The target is a DUF3299 domain-containing protein from Echinicola vietnamensis.

Target sequence: MIILLVPLVGSEQQSITWESLKDVTFTDRYSREVNAYYYFPRFGQSVKDLDGEVVEISGFMLPIAPEEDFYVLSENPFSSCFFCGSGGPESIIELEWGEAGHGRFKNDDYVTVKGKLRLNQDDIYRCCYILENVVEVK

Starting binder: PPIPRRMLELLMLKMYLRARRRVHEQAERRPDDPEVIEELLERLDRLGRMLAAFFESEDESNDRETFEAFQEAVRELLDRIRELNEEDEEQ

The two are predicted to dock like this:
């Protein structure tokens, strides 16, 4: 039996990487509601296993529309090569801030955040990955 | 490959859809203020044209600047909505 639950037993501090989020494919789907194509996610089992887990991940903060409280964490920085190479919708996470709120951010601030991962297949207004009740980890 | 541009398209579409939802909410809140709603709809239509032009453009050399200009236009619309709501609270 592992008795040494030293730092962070359970799901409260499950650190993930962007590689952990790559088990997803996308098909183009048309929405008559918004008259636009969107990426429909088909999640693989390894990301489904993360759904609902409290996770910690580091990336580049992008205040997409701060007036709408729309922030994303990105695998890649906006300033140097935002979506260079193979990056797709799996390379960003939409952030829902917790009740404590958040500080001010600039594009490409490199931060670590902690929150509950939610897989979003159906809400076209939001990213396919969402972190809920997010806090910045200092 | 065109994948990186498609990410900018995705984010711009999400900004547009969120802004459209906010304008529609204002229209429901202000049935007696058609002049304000017309203003907001004109700003939203400009965003829609910027989005369509971006989707149709094949020249990626200015994609970052175009994305930032779109962000600014969205911010201006959302700021206008905030100002309208603050005026109501002060009345």
């Amino acid at each position: 039996m592992i008795i040494l639950l030293v730092p962070l037993v359970g799901s409260e501090q499950q650190s993930i990487t962007w590689e952990s989020l790559k088990d997803v494919t996308f098909t183009d789907r048309y929405s008559r509601e918004v008259n636009a194509y969107y990426y429909f996610p088909r999640f693989g089992q390894s990301v489904k296993d993360l759904d609902g887990e409290v996770v910690e991940i580091s990336g580049f903060m992008l205040p997409i529309a701060p007036e709408e409280d729309f922030y994303v964490l990105s695998e890649n920085p906006f300033s140097s090569c935002f979506f260079c190479g193979s990056g797709g919708p799996e390379s960003i996470i939409e952030l829902e801030w917790g009740e404590a709120g958040h500080g001010r951010f600039k594009n490409d601030d490199y931060v670590t955040v902690k929150g509950k991962l939610r897989l979003n297949q159906d809400d076209i207004y939001r990213c396919c990955y969402i972190l809920e009740n997010v806090v910045e980890v200092k | 490959p065109p994948i990186p541009r498609r990410m900018l398209e995705l984010l711009m579409l999400k900004m547009y859809l969120r802004a459209r939802r906010r304008v529609h909410e204002q229209a429901e809140r202000r049935p007696d203020d058609p002049e304000v709603i017309e203003e907001l709809l004109e700003r939203l239509d400009r965003l829609g044209r910027m989005l369509a032009a971006f989707f149709e453009s094949e020249d990626e050399s200015n994609d970052r600047e175009t994305f930032e200009a779109f962000q600014e236009a969205v911010r201006e619309l959302l700021d206008r909505i905030r100002e309208l709501n603050e005026e109501d609270e002060e009345q």

All structures and binding changes described here are a computational model's predictions, not measurements.

## Trial 1: L8M

The binder's L8, in helix 1, rests against the target's F82 and F83. With methionine there, the predicted stability of the complex is about the same. M8 only grazes the target's F78, while the binder's P1 picks up F83, perhaps offsetting the lost packing.

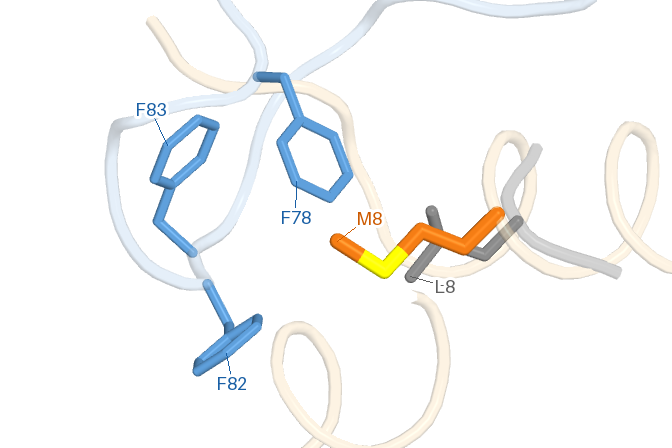
L8M beside the target's F78, F82 and F83, with the old side chain gray, the new one orange and target residues blue. Throughout, dashed lines are the polar contacts of just the one model drawn; the text follows the consensus of the predictions, so the two can differ.

## Trial 2: L17I

In helix 1, the binder's L17 contacts the target's V34 and Y125. Isoleucine is predicted to destabilize the complex severely, and no reliable binding mode emerges. Branching next to the backbone may suit the helix or this surface poorly.

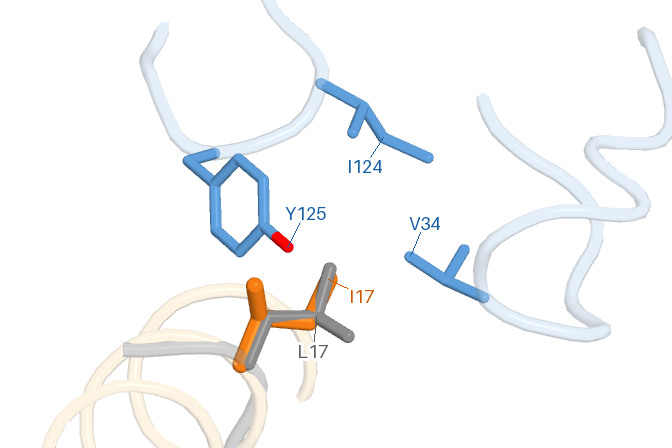
L17I, laid onto the earlier pose, with the target's V34, I124 and Y125.

## Trial 3: K14R

The binder's K14, in helix 1, lies against the target's F70, Y125 and R126 and hydrogen-bonds to the backbone of I124 and R126. Although arginine keeps the charge, it is predicted to destabilize the complex greatly. R14 retains these contacts, but the binder's R18 loses its bond to the target's Y125 backbone, and the binder's L78 leaves the target's E67. The bulkier tip may disturb the surrounding fit.

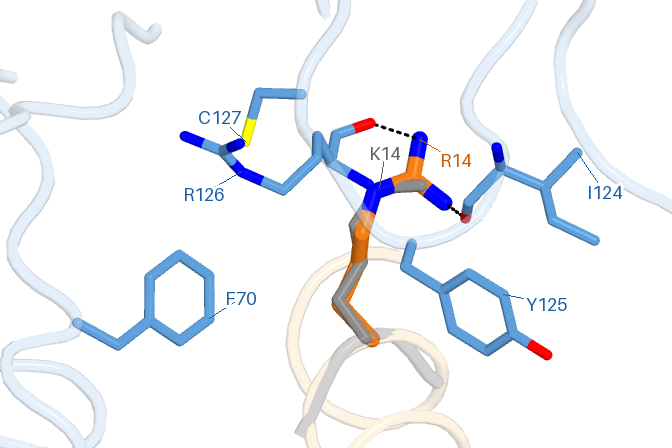
K14R with the target's F70, I124, Y125 and R126.

## Trial 4: K14G

Glycine now replaces the same binder lysine, which packs on the target's F70 and bonds to the loop around Y125. A large destabilization is predicted, with no dependable pose. Glycine has no side chain for either job and favors helices poorly. Taken with K14R, this suggests a site fitted closely to lysine.

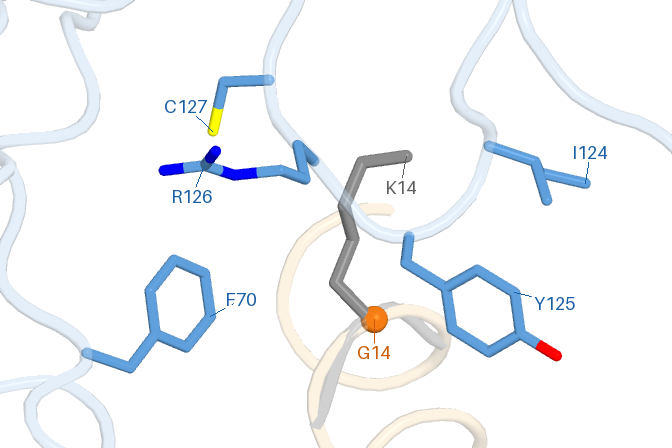
K14G, laid onto the earlier pose, with the target's F70 and I124 to C127.

## Trial 5: R18K

From helix 1, the binder's R18 forms a salt bridge with the target's E94, bonds to the Y125 backbone and packs on E68 and F70, close to the like-charged R126. Lysine is predicted to destabilize the complex. The binder docks differently, with K18 pairing with the target's D28 and touching Y39 and P89. Charge alone seems insufficient: arginine's longer, forked side chain is probably needed to reach both polar partners.

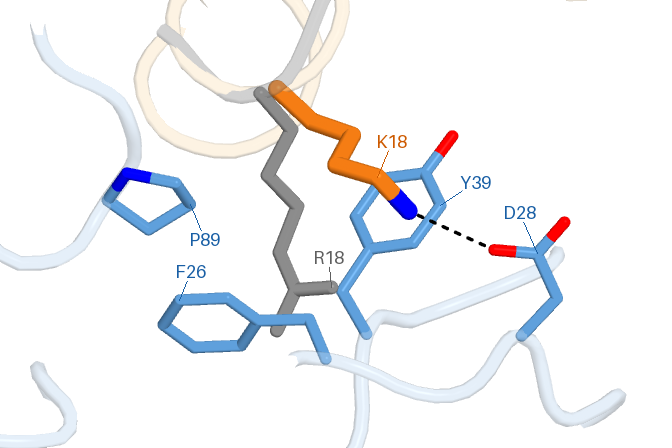
R18K, with the old binder laid onto the new pose, near the target's D28, Y39 and P89.

## Trial 6: F67M

The binder's F67, in helix 3, sits against the target's F78. The model predicts that methionine destabilizes the complex. M67 still meets the target's F78 and also reaches I64, so the pairing of aromatic rings may be worth more than the added contact.

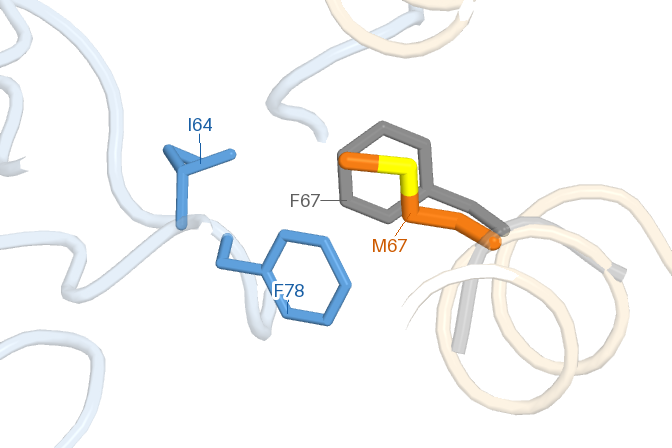
F67M with the target's I64 and F78.

## Trial 7: R20W

The binder's R20, in helix 1, only brushes the target's E33, V34 and Y125. Tryptophan is nevertheless predicted to destabilize the complex sharply. W20 remains in faint contact with the target's E33 and Y125, and the contacts do not explain so large an effect.

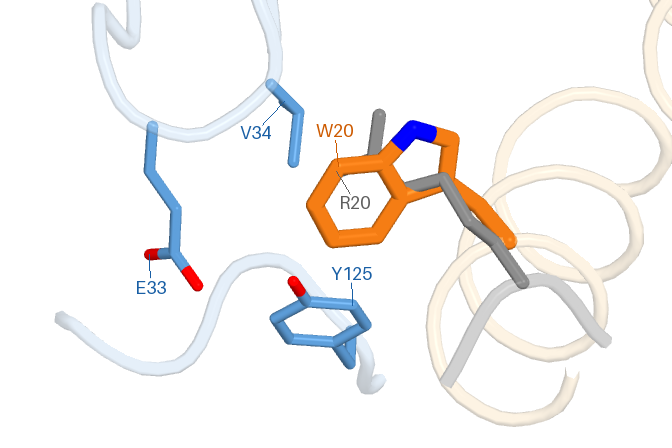
R20W with the target's E33, V34 and Y125.

## Trial 8: L78Q

In helix 3, the binder's L78 leans on the target's E67 and E68. Glutamine brings a large predicted destabilization and leaves the pose uncertain. Though those partners are acidic, leucine may be covering their nonpolar stems or supporting the binder's own fold.

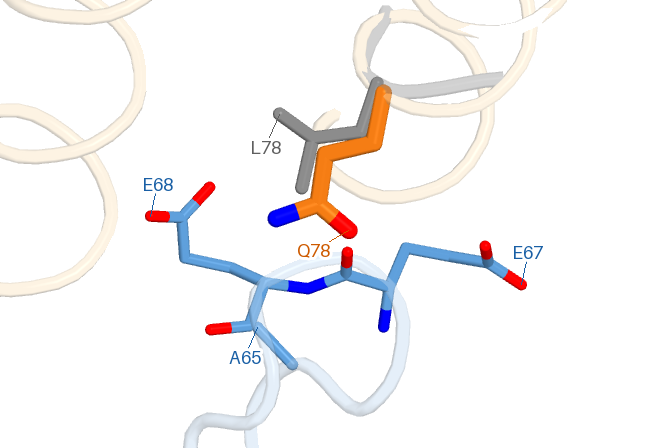
L78Q, laid onto the earlier pose, with the target's A65, E67 and E68.

## Trial 9: L10Y

The binder's L10, in helix 1, touches the target's Y39 and P89. Tyrosine is predicted to stabilize the complex, and this design becomes the running best. Y10 keeps both contacts, extends to the target's I92 and C127, and hydrogen-bonds to the C128 backbone. The binder's K14 also gains packing on the target's I124, while the binder's L78 loses the target's E68. The ring probably fills spare room, with its hydroxyl anchoring the far end.

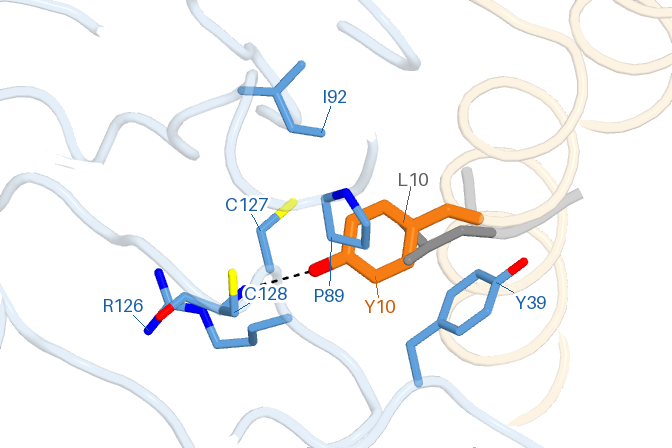
L10Y with the target's Y39, P89, I92, C127 and C128.

## Trial 10: R18E+F67Y+Q71R+L78Q

In the running best, binder R18 bridges to target E94. Along the binder's helix 3, F67, Q71 and L78 meet the target's F78, I64 backbone and E67, respectively. Together the replacements are predicted to destabilize the complex heavily. In a different pose, E18 lies on the target's Y39 and P89, while Y67, R71 and Q78 bond to the target's V34 backbone, N35 backbone and Y39. Charge reversal beside the target's E94 is a plausible cause, as is L78Q, which was damaging alone, but their shares cannot be separated.

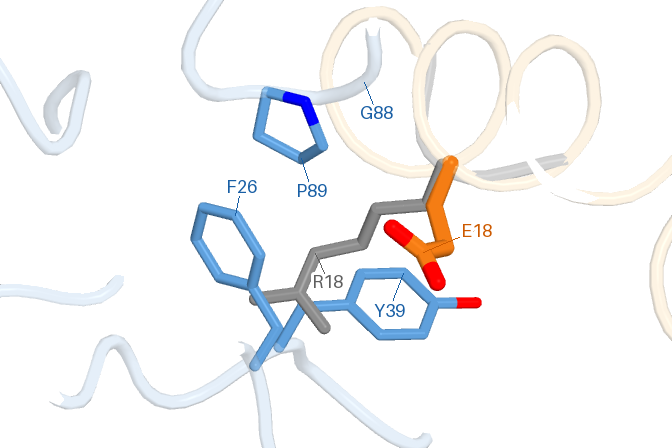
R18E, with the old binder laid onto the new pose, near the target's F26, Y39 and P89.

## Trial 11: P4S

The binder's P4, in the N-terminal loop, just reaches the target's G87. Serine leaves predicted stability essentially unchanged, and the running best keeps proline. S4 packs on the target's G85 and S86 and bonds to the G87 backbone. Losses elsewhere may cancel this, including the contacts of the binder's K14 and L17 with the target's I124.

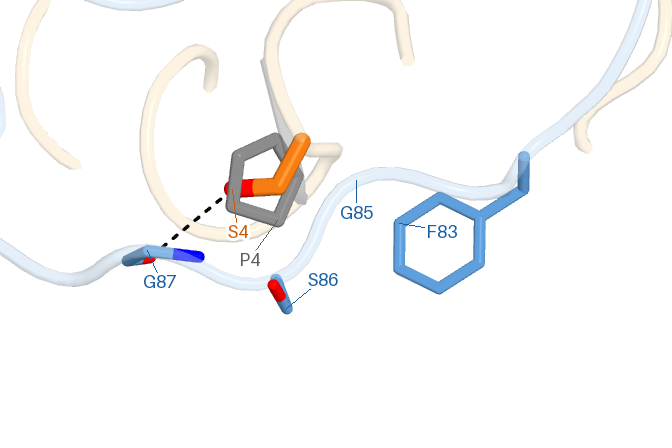
P4S with the target's G85, S86 and G87.

## Trial 12: P2G

In the same binder loop, P2 makes only glancing contact with the target's F83. The prediction is that glycine stabilizes the complex, so P2G joins L10Y in the running best. G2 itself only skims the target, but the binder's I3 now packs on the target's N76 and P77 and forms a backbone-to-backbone hydrogen bond with P77. Added flexibility probably lets the loop settle, outweighing lost contacts from the binder's L17 and R64 to the target's I124 and S79.

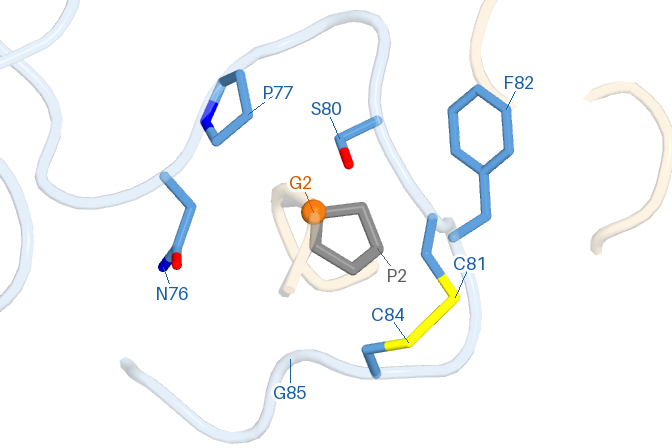
P2G with the target's N76, P77, C81, C84 and G85.

## Trial 13: R64Q

The binder's R64, in helix 3, lies along the target's F78. No appreciable change in stability is predicted with glutamine, and arginine stays. Q64 packs on the same ring, suggesting that the charge matters little here.

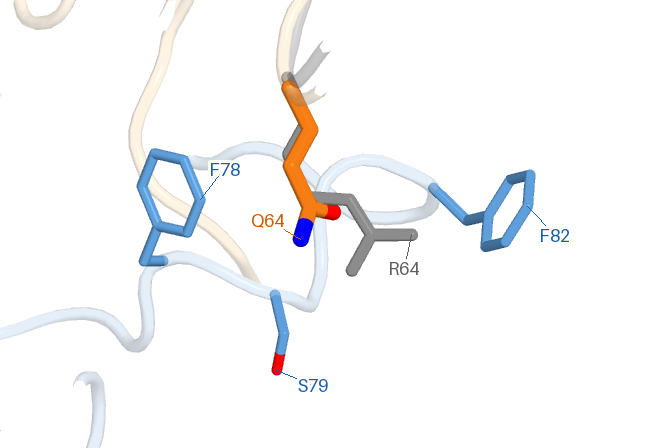
R64Q with the target's F78, S79 and F82.

## Trial 14: I3L

The binder's I3 contacts the target's N76, P77 and F78, with a backbone bond to P77. Leucine is predicted to be roughly neutral and is not carried forward from this trial. L3 keeps the target's N76 and F78 but loses P77, apparently at little cost.

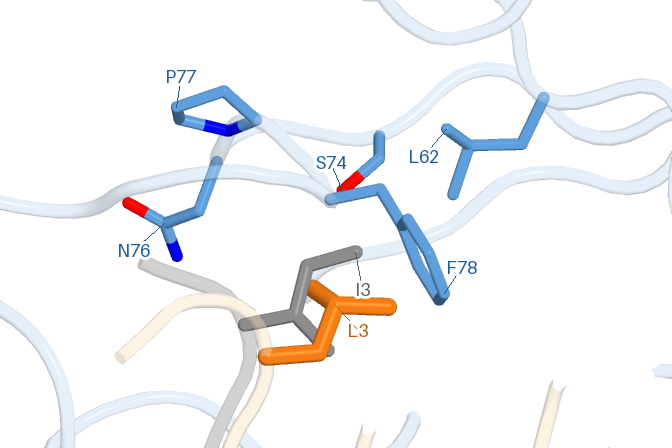
I3L with the target's L62, N76, P77 and F78.

## Trial 15: P1A

At the binder's tip, P1 touches the target's C84. The complex is predicted to be about as stable with alanine, and the running best stands. A1 merely brushes the target's S79, S80 and C81, so this terminal contact seems dispensable.

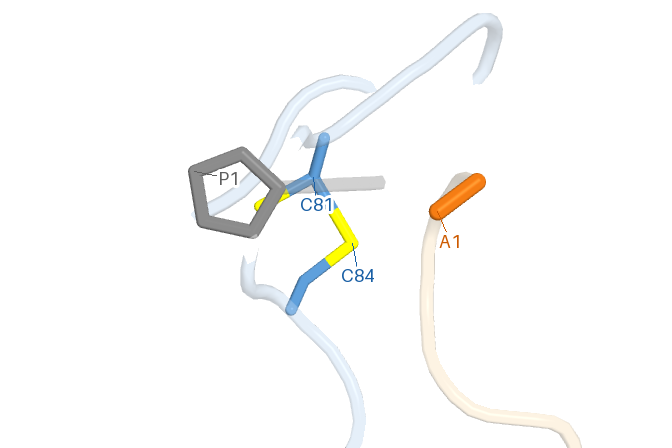
P1A, with the old binder laid onto the new pose, near the target's C81 and C84.

## Trial 16: R18P

Proline replaces the binder's R18, which links the target's E94 and Y125 backbone. It is predicted to destabilize the complex drastically, and no convincing pose is found. Proline can supply neither polar interaction and probably distorts helix 1 too.

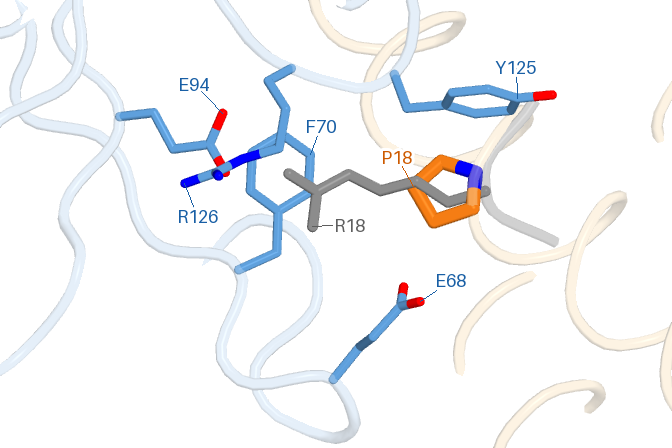
R18P, laid onto the earlier pose, with the target's F70, E94, Y125 and R126.

## Trial 17: I3L+P4S+M7T+L17F

In the binder's loop, I3 contacts the target's N76 to F78, and P4 its G85 to G87. In helix 1, M7 rests on the target's G88, P89 and I92, and L17 on V34 and Y125. This combination is predicted to stabilize the complex, and all four replacements enter the running best.

L3 keeps the backbone bond to the target's P77 and adds L62. S4 and T7 bond to the target's G87 and G88 backbones, where glycine leaves room for small polar side chains. F17 spreads across the target's V34, A36, Y38, I124 and Y125, a broad patch suited to a ring that, unlike isoleucine, does not branch next to the backbone. I3L and P4S were each neutral alone, which hints at M7T, L17F or cooperation among the replacements, but no single one can be credited.

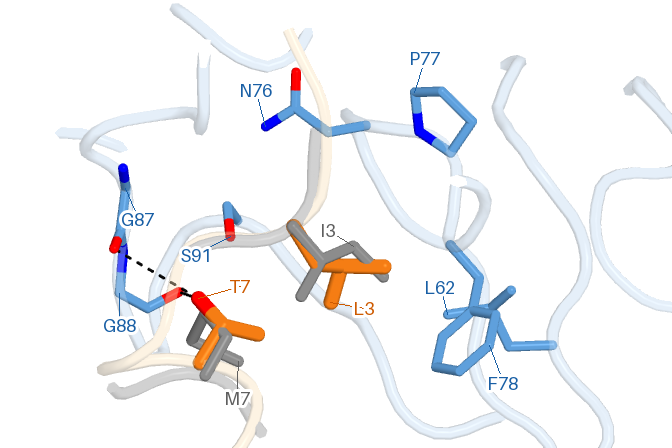
I3L and M7T with the target's L62, N76, P77, F78, G87 and G88.

## Trial 18: P1T+Y10R+L13F+R18F

The binder's P1 skims the target's loop around C84. In the binder's helix 1, Y10 bonds to the target's C128 backbone, L13 touches its Y38, and R18 pairs with its E94. The set is predicted to destabilize the complex markedly. The pose shifts: R10 takes over the target's E94, F13 settles among its I64, F70 and neighbors, F18 moves to its D28 and Y39, and T1 has no lasting contact. The binder's L3 also loses its bond to the target's P77. Removing both Y10 and R18 probably dislodges helix 1, though neither effect is isolated.

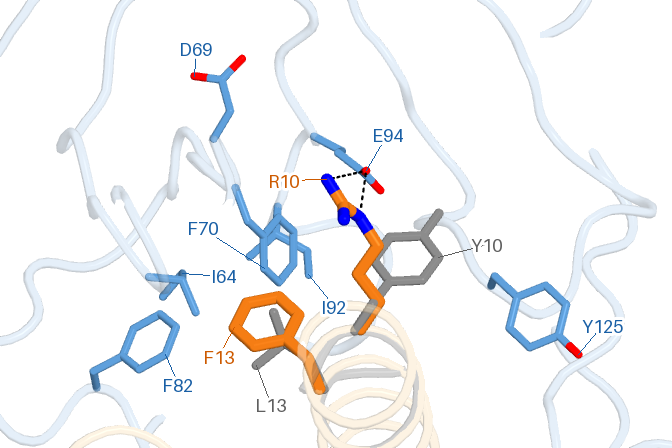
Y10R and L13F, with the old binder laid onto the new pose, near the target's I64, F70, I92 and E94.

## What the target wants

The best design overall comes from trial 17 and carries P2G+I3L+P4S+M7T+L10Y+L17F. Its modelled interface is confident, and the replacements together are predicted to stabilize the complex greatly relative to the start.

Final binder: PGLSRRTLEYLMLKMYFRARRRVHEQAERRPDDPEVIEELLERLDRLGRMLAAFFESEDESNDRETFEAFQEAVRELLDRIRELNEEDEEQ

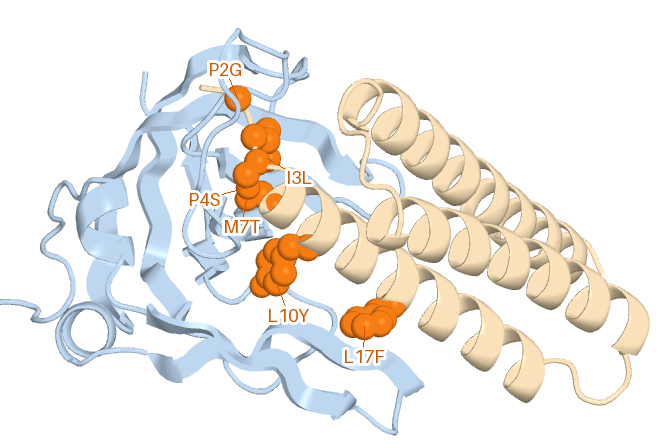
The final complex, with the target pale blue, the binder pale orange and side chains that differ from the start as orange spheres.

The predictions favor an interface centered on the binder's helix 1: tyrosine at 10 to reach the target's C128 backbone, lysine at 14 for the I124 and R126 backbones, and arginine at 18 for E94 and the Y125 backbone. The binder's L11 and M15 cover the target's I64, though neither was varied. Leucine or phenylalanine suits binder position 17, with phenylalanine tested only in combination.

At the binder's N-terminus, they favor glycine at 2 and an aliphatic residue at 3 against the target's P77 loop. Serine at 4 and threonine at 7 supply bonds to the target's backbone, with individual benefit unproven. In helix 3, they favor phenylalanine at 67 against the target's F78, and leucine at 78. Binder positions 1, 8 and 64 tolerate the replacements tried.

The predictions argue against replacing the binder's K14 or R18, even with the same charge, and against isoleucine at 17, tryptophan at 20, methionine at 67 or glutamine at 78.